# Fitting a minibinder to a nucleotidyltransferase helix

A leucine sits on a helix of the target, with a valine one turn along and a cluster of acidic side chains beyond. This half-greasy, half-charged stretch belongs to a polymerase beta nucleotidyltransferase domain-containing protein from the Bacteroidota/Chlorobiota group. The sequence here may be just one domain of it.

Target sequence: MEFGLSNETIQSIRAVFSQYKHIGKVWLFGSRAKGNFHSGSDIDLAIKSEQITASELLQIQVDLEELELLYKIDLVLYHTIKEPALREHIDRVGILFYPL

Starting minibinder, 93 residues: MSRSERRLRLYIRVGFRLLAKFLKREVGYSDEESEEIERLGRRLAADPDADPDSAIRELDAIKELEGDSESAKEFLNQLKDAFERLREERRRQ

Computed backbone of the complex, before any changes:
């Protein structure tokens, strides 16, 4: 169990990402990356590739919703983040989630 | 309900959630306005008679969308397309 998540949960999410060849690297951030999460904490993920469009982000998020996991997955496109504090947080605490 | 219809309903619900998120962060919509948009998305995804013109009118009633966010426009176009596809899917049934 990593980040407070079962291997089954982790592999299910990674399998969705594997369907998107230009997704590049996806980084875990937030409480699960810092280690101060609760059992119901969100799964915060950042896509750093600049090749994923807003339309593809919607498609990826829908694929993740179809997994029917017990967790809310917050998926963001790193290059669209305008808040420096959020970018700095991801840079500082981010843990490579995909590919692995 | 077919897998195609179920997925289209998810597109609508998730699309409104992403739209609300972008409008809050890029346009400055309040937490309350963002939550209203998410509730609208959940309701419209379940509505057998929903259409894109009605959805846009309800969205404008929450707060008139100014047409200067390209991300918001892209999500709106995806939502309009999903509503039309949902109507087509139901005609086939």
């Amino acid at each position: 169990m990593e980040f407070g998540l079962s291997n089954e949960t982790i592999q299910s999410i990674r399998a969705v990402f594997s369907q998107y060849k230009h997704i590049g690297k996806v980084w875990l951030f937030g409480s699960r990356a810092k280690g101060n999460f609760h059992s119901g904490s969100d799964i915060d993920l950042a896509i750093k590739s600049e090749q994923i469009t807003a339309s593809e982000l919607l498609q990826i998020q829908v694929d993740l919703e179809e997994l029917e996991l017990l967790y809310k997955i917050d998926l963001v496109l790193y290059h669209t983040i305008k808040e420096p504090a959020l970018r700095e947080h991801i840079d500082r605490v981010g843990i490579l989630f995909y590919p692995l | 309900m077919s897998r195609s219809e179920r997925r289209l309903r998810l597109y609508i619900r998730v699309g409104f959630r992403l739209l609300a998120k972008f409008l809050k962060r890029e346009v400055g919509y309040s937490d309350e306005e963002s939550e209203e948009i998410e509730r609208l998305g959940r309701r419209l995804a379940a509505d057998p008679d929903a259409d894109p013109d009605s959805a846009i009118r309800e969205l404008d009633a929450i707060k008139e969308l100014e047409g200067d966010s390209e991300s918001a426009k892209e999500f709106l176009n995806q939502l309009k397309d999903a509503f039309e596809r949902l109507r087509e899917e139901r005609r086939r049934q």

Every structure and change in binding described here is a computed prediction, not an experimental observation.

The binder lays helix 1 along target L58, Q61, V62, E65 and E66, while helix 4 meets target A54, S55 and L58. Each candidate mutates the current lead, initially the starting design, and is compared with it. Mutated positions always belong to the binder. The mutations come in groups, so explanations are inferences.

## 1. Positions 3, 7 and 10

This candidate changes R to K at positions 3 and 7, and L to N at position 10, all in helix 1. R3 grazes target E66, R7 rests on V62 and forms salt bridges with D63 and E66, and L10 lies against V62, E65 and E66.

The set is predicted to be very damaging. K3 has no stable contact, and K7 and N10 merely brush the target. Lysine keeps the charge but lacks arginine's broad, forked tip, while asparagine is probably too polar to cover a valine well.

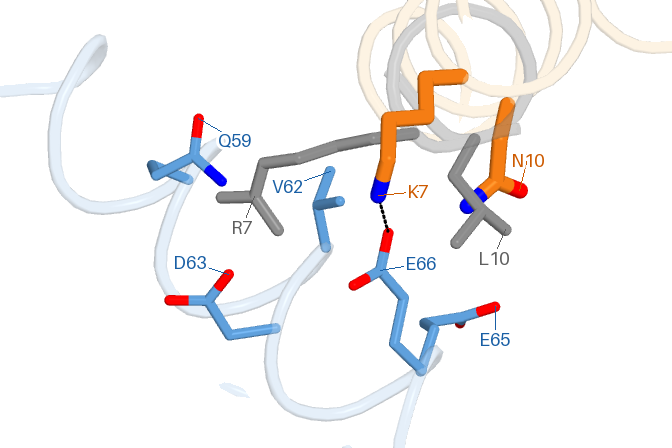
R to K at position 7 and L to N at position 10 beside target V62, D63, E65 and E66, with old side chains gray, new ones orange and target residues blue. These views use one predicted model apiece and draw its polar contacts as dashes; only those that persist from model to model count as bonds in the text.

## 2. Positions 7, 74 and 75

R to I at position 7 replaces the partner of target D63 and E66. In helix 4 come E to Y at position 74 and F to N at position 75, where both old residues touch target A54 and F75 also meets L58.

Predicted binding is much weaker. Y74 still reaches A54, but I7 and N75 disengage. Losing salt bridges and aromatic packing together likely outweighs a new bridge from binder R6 to target E66.

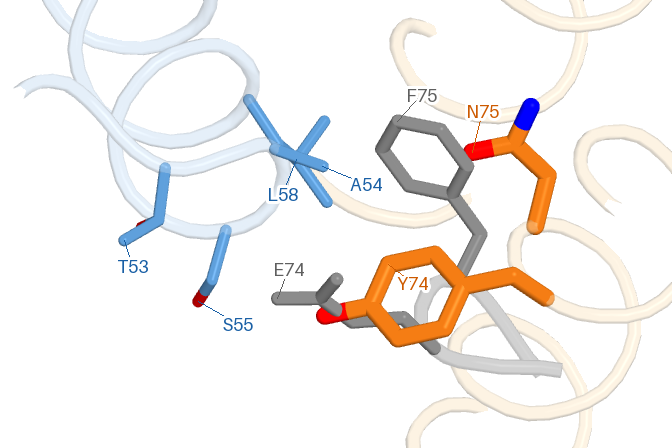
E to Y at position 74 and F to N at position 75 near target A54, S55 and L58.

## 3. Positions 7, 13 and 17

Here the mutations are R to K at positions 7 and 17, and R to M at position 13. R7 pairs with target D63 and E66, R17 pairs with E65, and R13 has no regular partner.

By the score, this is inferior. K7 retains only E66, and neither M13 nor K17 holds a contact. Positive charge alone seems insufficient, perhaps because lysine has less reach.

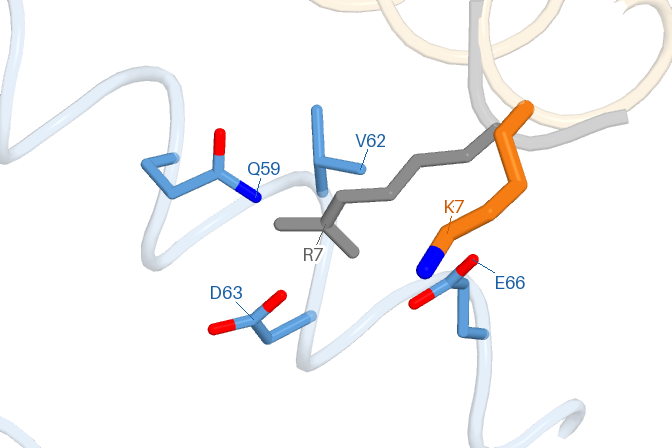
R to K at position 7 facing target V62, D63 and E66.

## 4. Positions 7, 14 and 74

The candidate combines R to Y at position 7, V to L at position 14 and E to S at position 74. R7 serves the target's acidic cluster, V14 nestles among L58, Q61, V62 and E65, and E74 touches A54.

It is predicted to bind far more weakly. Y7 keeps V62 and hydrogen-bonds to Q59, but cannot form salt bridges. L14 loses L58 despite being larger, suggesting that shape matters there, and S74 only skims A54.

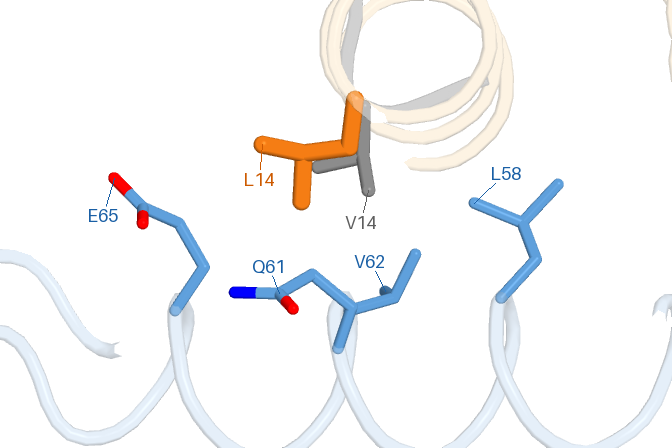
V to L at position 14 among target L58, Q61, V62 and E65.

## 5. Positions 10, 14 and 15

Helix 1 takes L to A at position 10, V to T at position 14 and G to A at position 15. L10 and V14 flank target V62 and both reach E65, while G15 just grazes L58.

The combination is predicted to be damaging. A15 gains packing against L58, but A10 keeps only V62, and T14 only L58 and Q61. A shorter side chain and a more polar one probably leave this surface poorly covered.

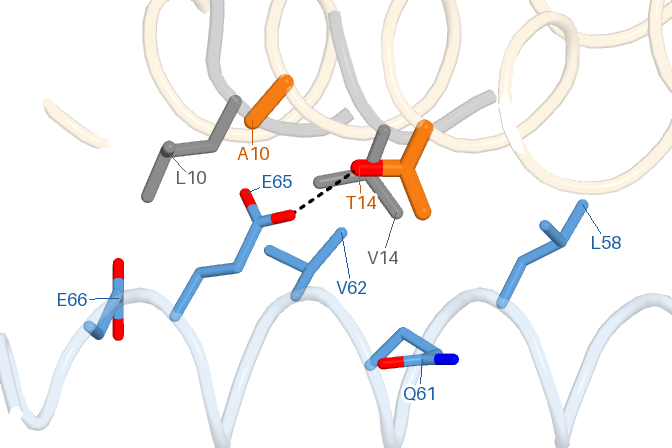
V to T at position 14 and L to A at position 10 along target L58, Q61, V62, E65 and E66.

## 6. Positions 7, 13 and 75

R to K at position 7 joins R to Y at position 13 and F to Q at position 75. R7 bridges target D63 and E66, R13 is unengaged, and F75 covers A54 and L58.

The result is inferior by the score. Y13 finds E65, but K7 hardly reaches E66 and Q75 hardly reaches L58. The added ring apparently cannot repay those losses.

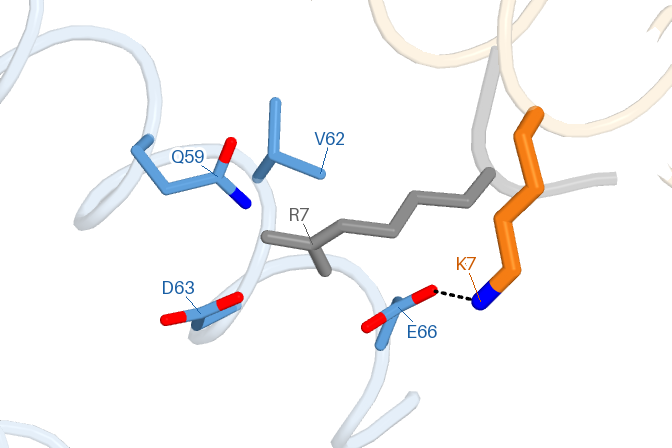
R to K at position 7 near target Q59, V62, D63 and E66.

## 7. Positions 10, 17 and 18

The mutations are L to Y at position 10, R to K at position 17 and L to T at position 18. The old residues respectively lie over target V62 and nearby glutamates, pair with E65, and touch L58.

Predicted binding weakens sharply. No reliable binding pose emerges, so contacts cannot explain why.

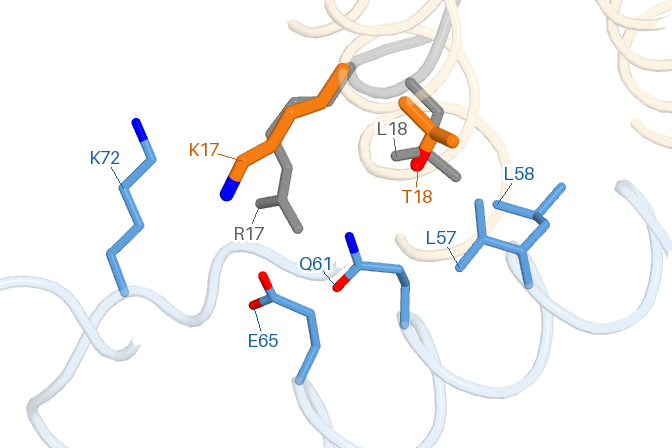
L to T at position 18 and R to K at position 17 with target L57, L58, Q61 and E65.

## 8. Positions 10, 18 and 74

Next come L to I at position 10, L to V at position 18 and E to N at position 74. L10 touches target V62, E65 and E66, L18 touches L58, and E74 touches A54.

This candidate is predicted to bind more weakly. I10 preserves leucine's partners, but V18 trades L58 for Q61, and both N74 and binder F75 let go of A54. Thinner packing around target A54 and L58 is a plausible cause.

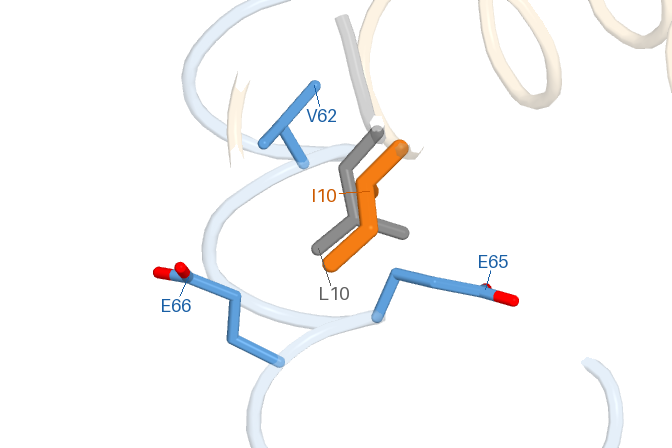
L to I at position 10 against target V62, E65 and E66.

## 9. Positions 11, 22 and 78

Helix 1 receives Y to D at position 11 and F to Y at position 22, and helix 4 receives Q to E at position 78. Y11 lies across target L58, Q59 and V62, F22 grazes L57, and Q78 rests on S55.

The set is predicted to be advantageous, and it becomes the current lead. D11 retains only faint contacts, while Y22 brushes L57, V76, L77 and T80. E78 adds a hydrogen bond to S55, binder R7 adds one to Q59, and binder R25 pairs with target E83. These polar gains may offset the lost ring, though no single mutation can take the credit.

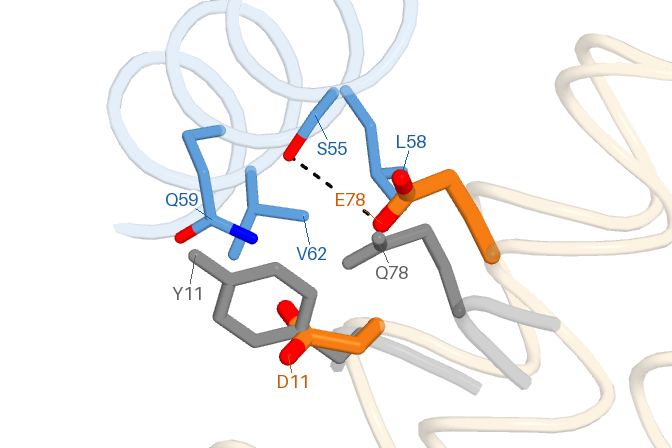
Y to D at position 11 and Q to E at position 78 beside target S55, L58, Q59 and V62.

## 10. Positions 7, 14 and 26

The new lead takes R to N at position 7, V to Y at position 14 and E to L at position 26. R7 engages target Q59, V62, D63 and E66, V14 sits between L58 and E65, and E26 skims T80.

By the score, it is far inferior, and its placement on the target is uncertain. Lost charge at position 7 or crowding at position 14 could be responsible.

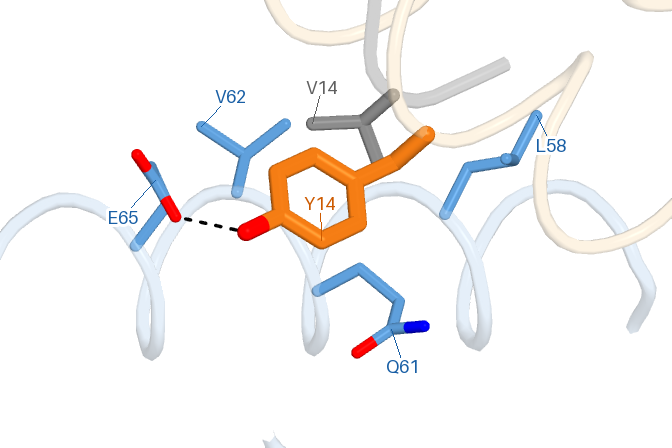
V to Y at position 14 with target L58, Q61, V62 and E65.

## 11. Positions 6, 14 and 18

This candidate carries R to D at position 6, V to A at position 14 and L to Y at position 18. R6 has no lasting contact, whereas V14 and L18 share target L58.

The changes are predicted to be strongly damaging. D6 stays unengaged, A14 touches only Q61, and Y18 moves to L57. Binder R7 and L10 also lose target E66, suggesting that altered central packing shifts the helix.

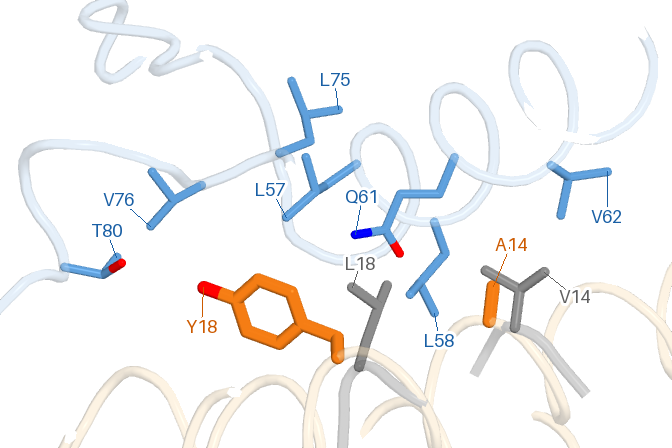
V to A at position 14 and L to Y at position 18 near target L57, L58, Q61 and V62.

## 12. Positions 10, 21 and 75

L to I at position 10 accompanies K to T at position 21 and F to Y at position 75. L10 covers target V62, and F75 now meets A54 and L57. K21 forms a salt bridge with target D74 and hydrogen-bonds to the backbone of target L75.

Much weaker binding is predicted, without a trustworthy pose. Threonine is short and uncharged, so losing lysine's links to the target strand is one possible reason.

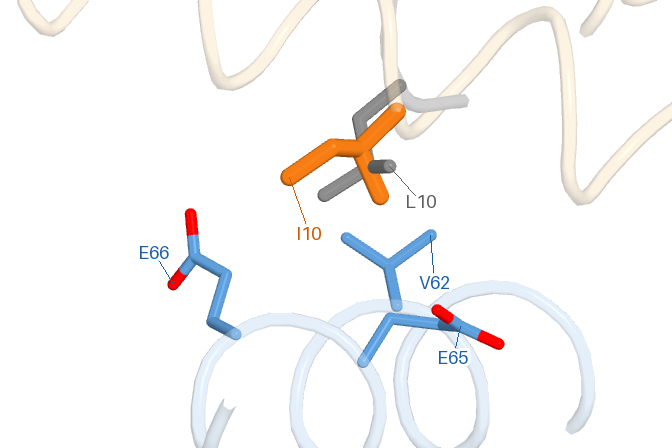
L to I at position 10 beside target V62, E65 and E66.

## 13. Positions 7, 18 and 25

Here we have R to K at position 7, L to H at position 18 and R to A at position 25. R7 pairs with target D63 and E66, L18 rests on L58, and R25 pairs with E83.

The candidate is greatly inferior by the score, and its binding pose is unresolved. Disturbing both charged ends of helix 1 and its greasy middle may be too much at once.

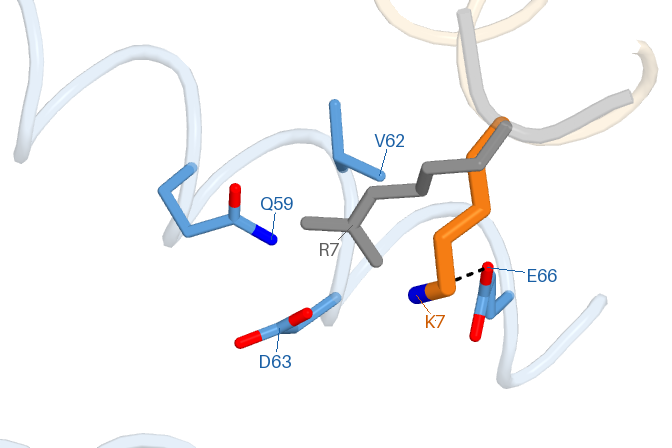
R to K at position 7 with target Q59, V62, D63 and E66.

## 14. Positions 13, 17 and 78

The mutations are R to I at position 13, R to K at position 17 and E to Y at position 78. R13 grazes target E65, R17 forms a salt bridge with it, and E78 hydrogen-bonds to S55.

Together they are predicted to be severely damaging. No dependable pose is available to show why, though neither arginine remains to meet E65.

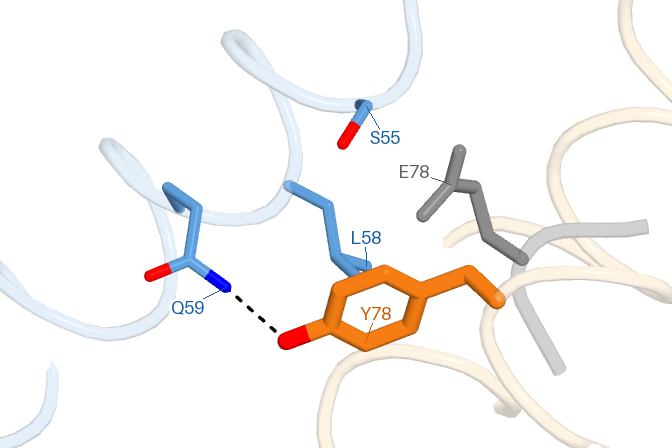
E to Y at position 78 near target S55, L58 and Q59.

## 15. Positions 17, 22 and 78

R to E at position 17 reverses the charge facing target E65. Y to F at position 22 and E to Q at position 78 restore starting residues, where Y22 brushes target L57 and T80, and E78 bonds to S55.

Binding is predicted to be weaker. Q78 keeps the hydrogen bond, but F22 disengages and binder R25 loses target E83. E17 probably repels E65, although binder R13 steps in with a salt bridge.

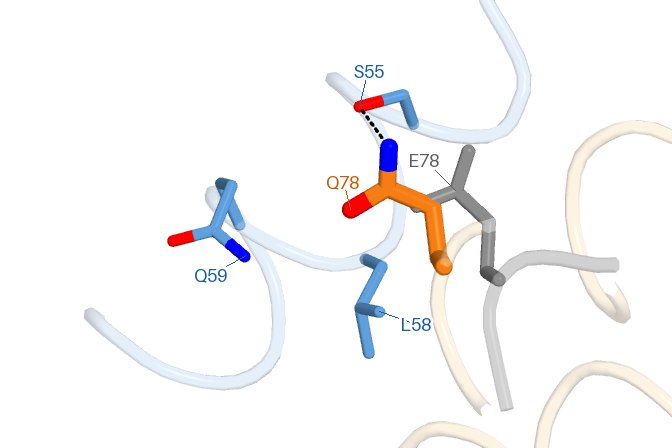
E to Q at position 78 beside target S55, L58 and Q59.

## 16. Positions 15, 22 and 78

G to A at position 15, where glycine skims target L58, comes with Y to F at position 22 and E to Q at position 78. Y22 lightly touches the target around V76, and E78 bonds to S55.

This set is far inferior by the score. A15 and Q78 both meet L58, but F22 disengages and the S55 hydrogen bond disappears. Binder V14 loses target E65, and R25 loses E83. The added methyl may nudge the helix, though the two reversions could also be responsible.

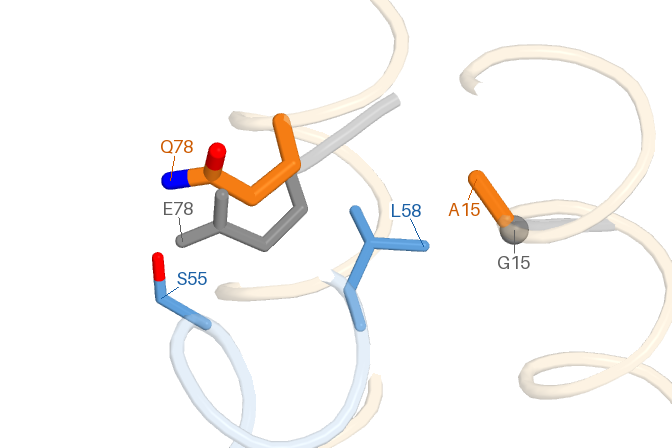
E to Q at position 78 and G to A at position 15 near target S55 and L58.

## 17. Positions 51, 69 and 71

Two loop mutations, D to S at position 51 and S to D at position 69, join S to D at position 71 in helix 4. D51 and S69 have no stable target contacts, and S71 grazes T80.

The candidate is predicted to bind much more tightly and becomes the current lead. S51 and D69 remain unengaged, while D71 just brushes target K82. Binder L18 gains target L57 and Q61, and R25 hydrogen-bonds to T80, but the hydrogen bonds from R7 to Q59 and K21 to L75 vanish.

These contacts do not readily explain so large a gain. The aspartates might complement target K82 or stabilize the start of helix 4.

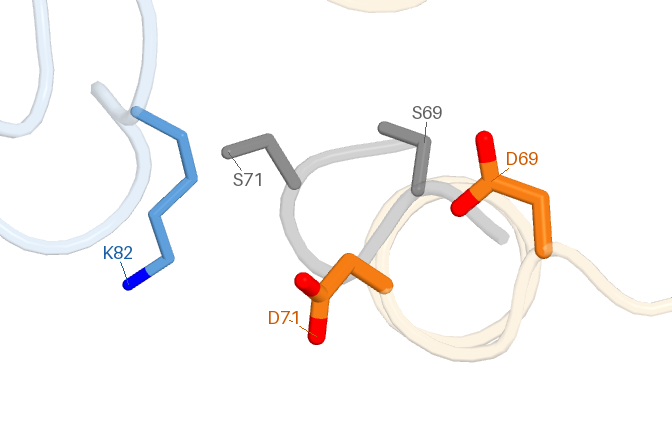
S to D at positions 71 and 69 with target K82, the old binder overlaid on the new pose.

## The resulting design

Candidate 17 is the best overall, carrying its own mutations and those of candidate 9. It is far superior to the start by the score, with a confidently predicted interface.

Final sequence: MSRSERRLRLDIRVGFRLLAKYLKREVGYSDEESEEIERLGRRLAADPDASPDSAIRELDAIKELEGDDEDAKEFLNELKDAFERLREERRRQ

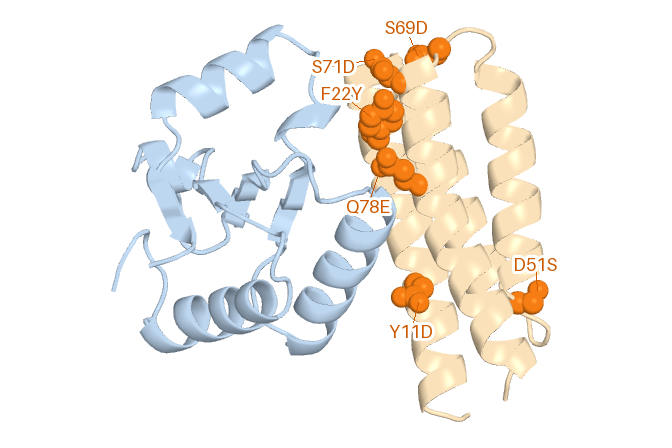
The whole final complex, with the target pale blue, the binder pale orange and side chains that differ from the start as orange spheres.

## What this target wants

The predictions favor a nonpolar center over target L58 and V62: leucine at binder position 10, compact valine at 14 and leucine at 18. Helix 4 completes the cover, with F75, E78, L79, A82 and F83 spread over target T53, A54, S55 and L58.

Around that center, they favor long, positive side chains. Binder R7 pairs with target D63 and E66, R17 with E65, and K21 with D74. Further along, binder R25 reaches target T80 and L86, while E26 hydrogen-bonds to the backbone of target K82 and E83.

The predictions disfavor groups of mutations that swap R7 or R17 even for lysine, put an acid opposite target E65, resize V14 or L18, or make position 75 polar. Since no mutation is tested alone, these are patterns rather than individual verdicts. The favored sets leave those anchors intact and adjust their surroundings, with D11, Y22 and E78 as one group and S51, D69 and D71 as the other.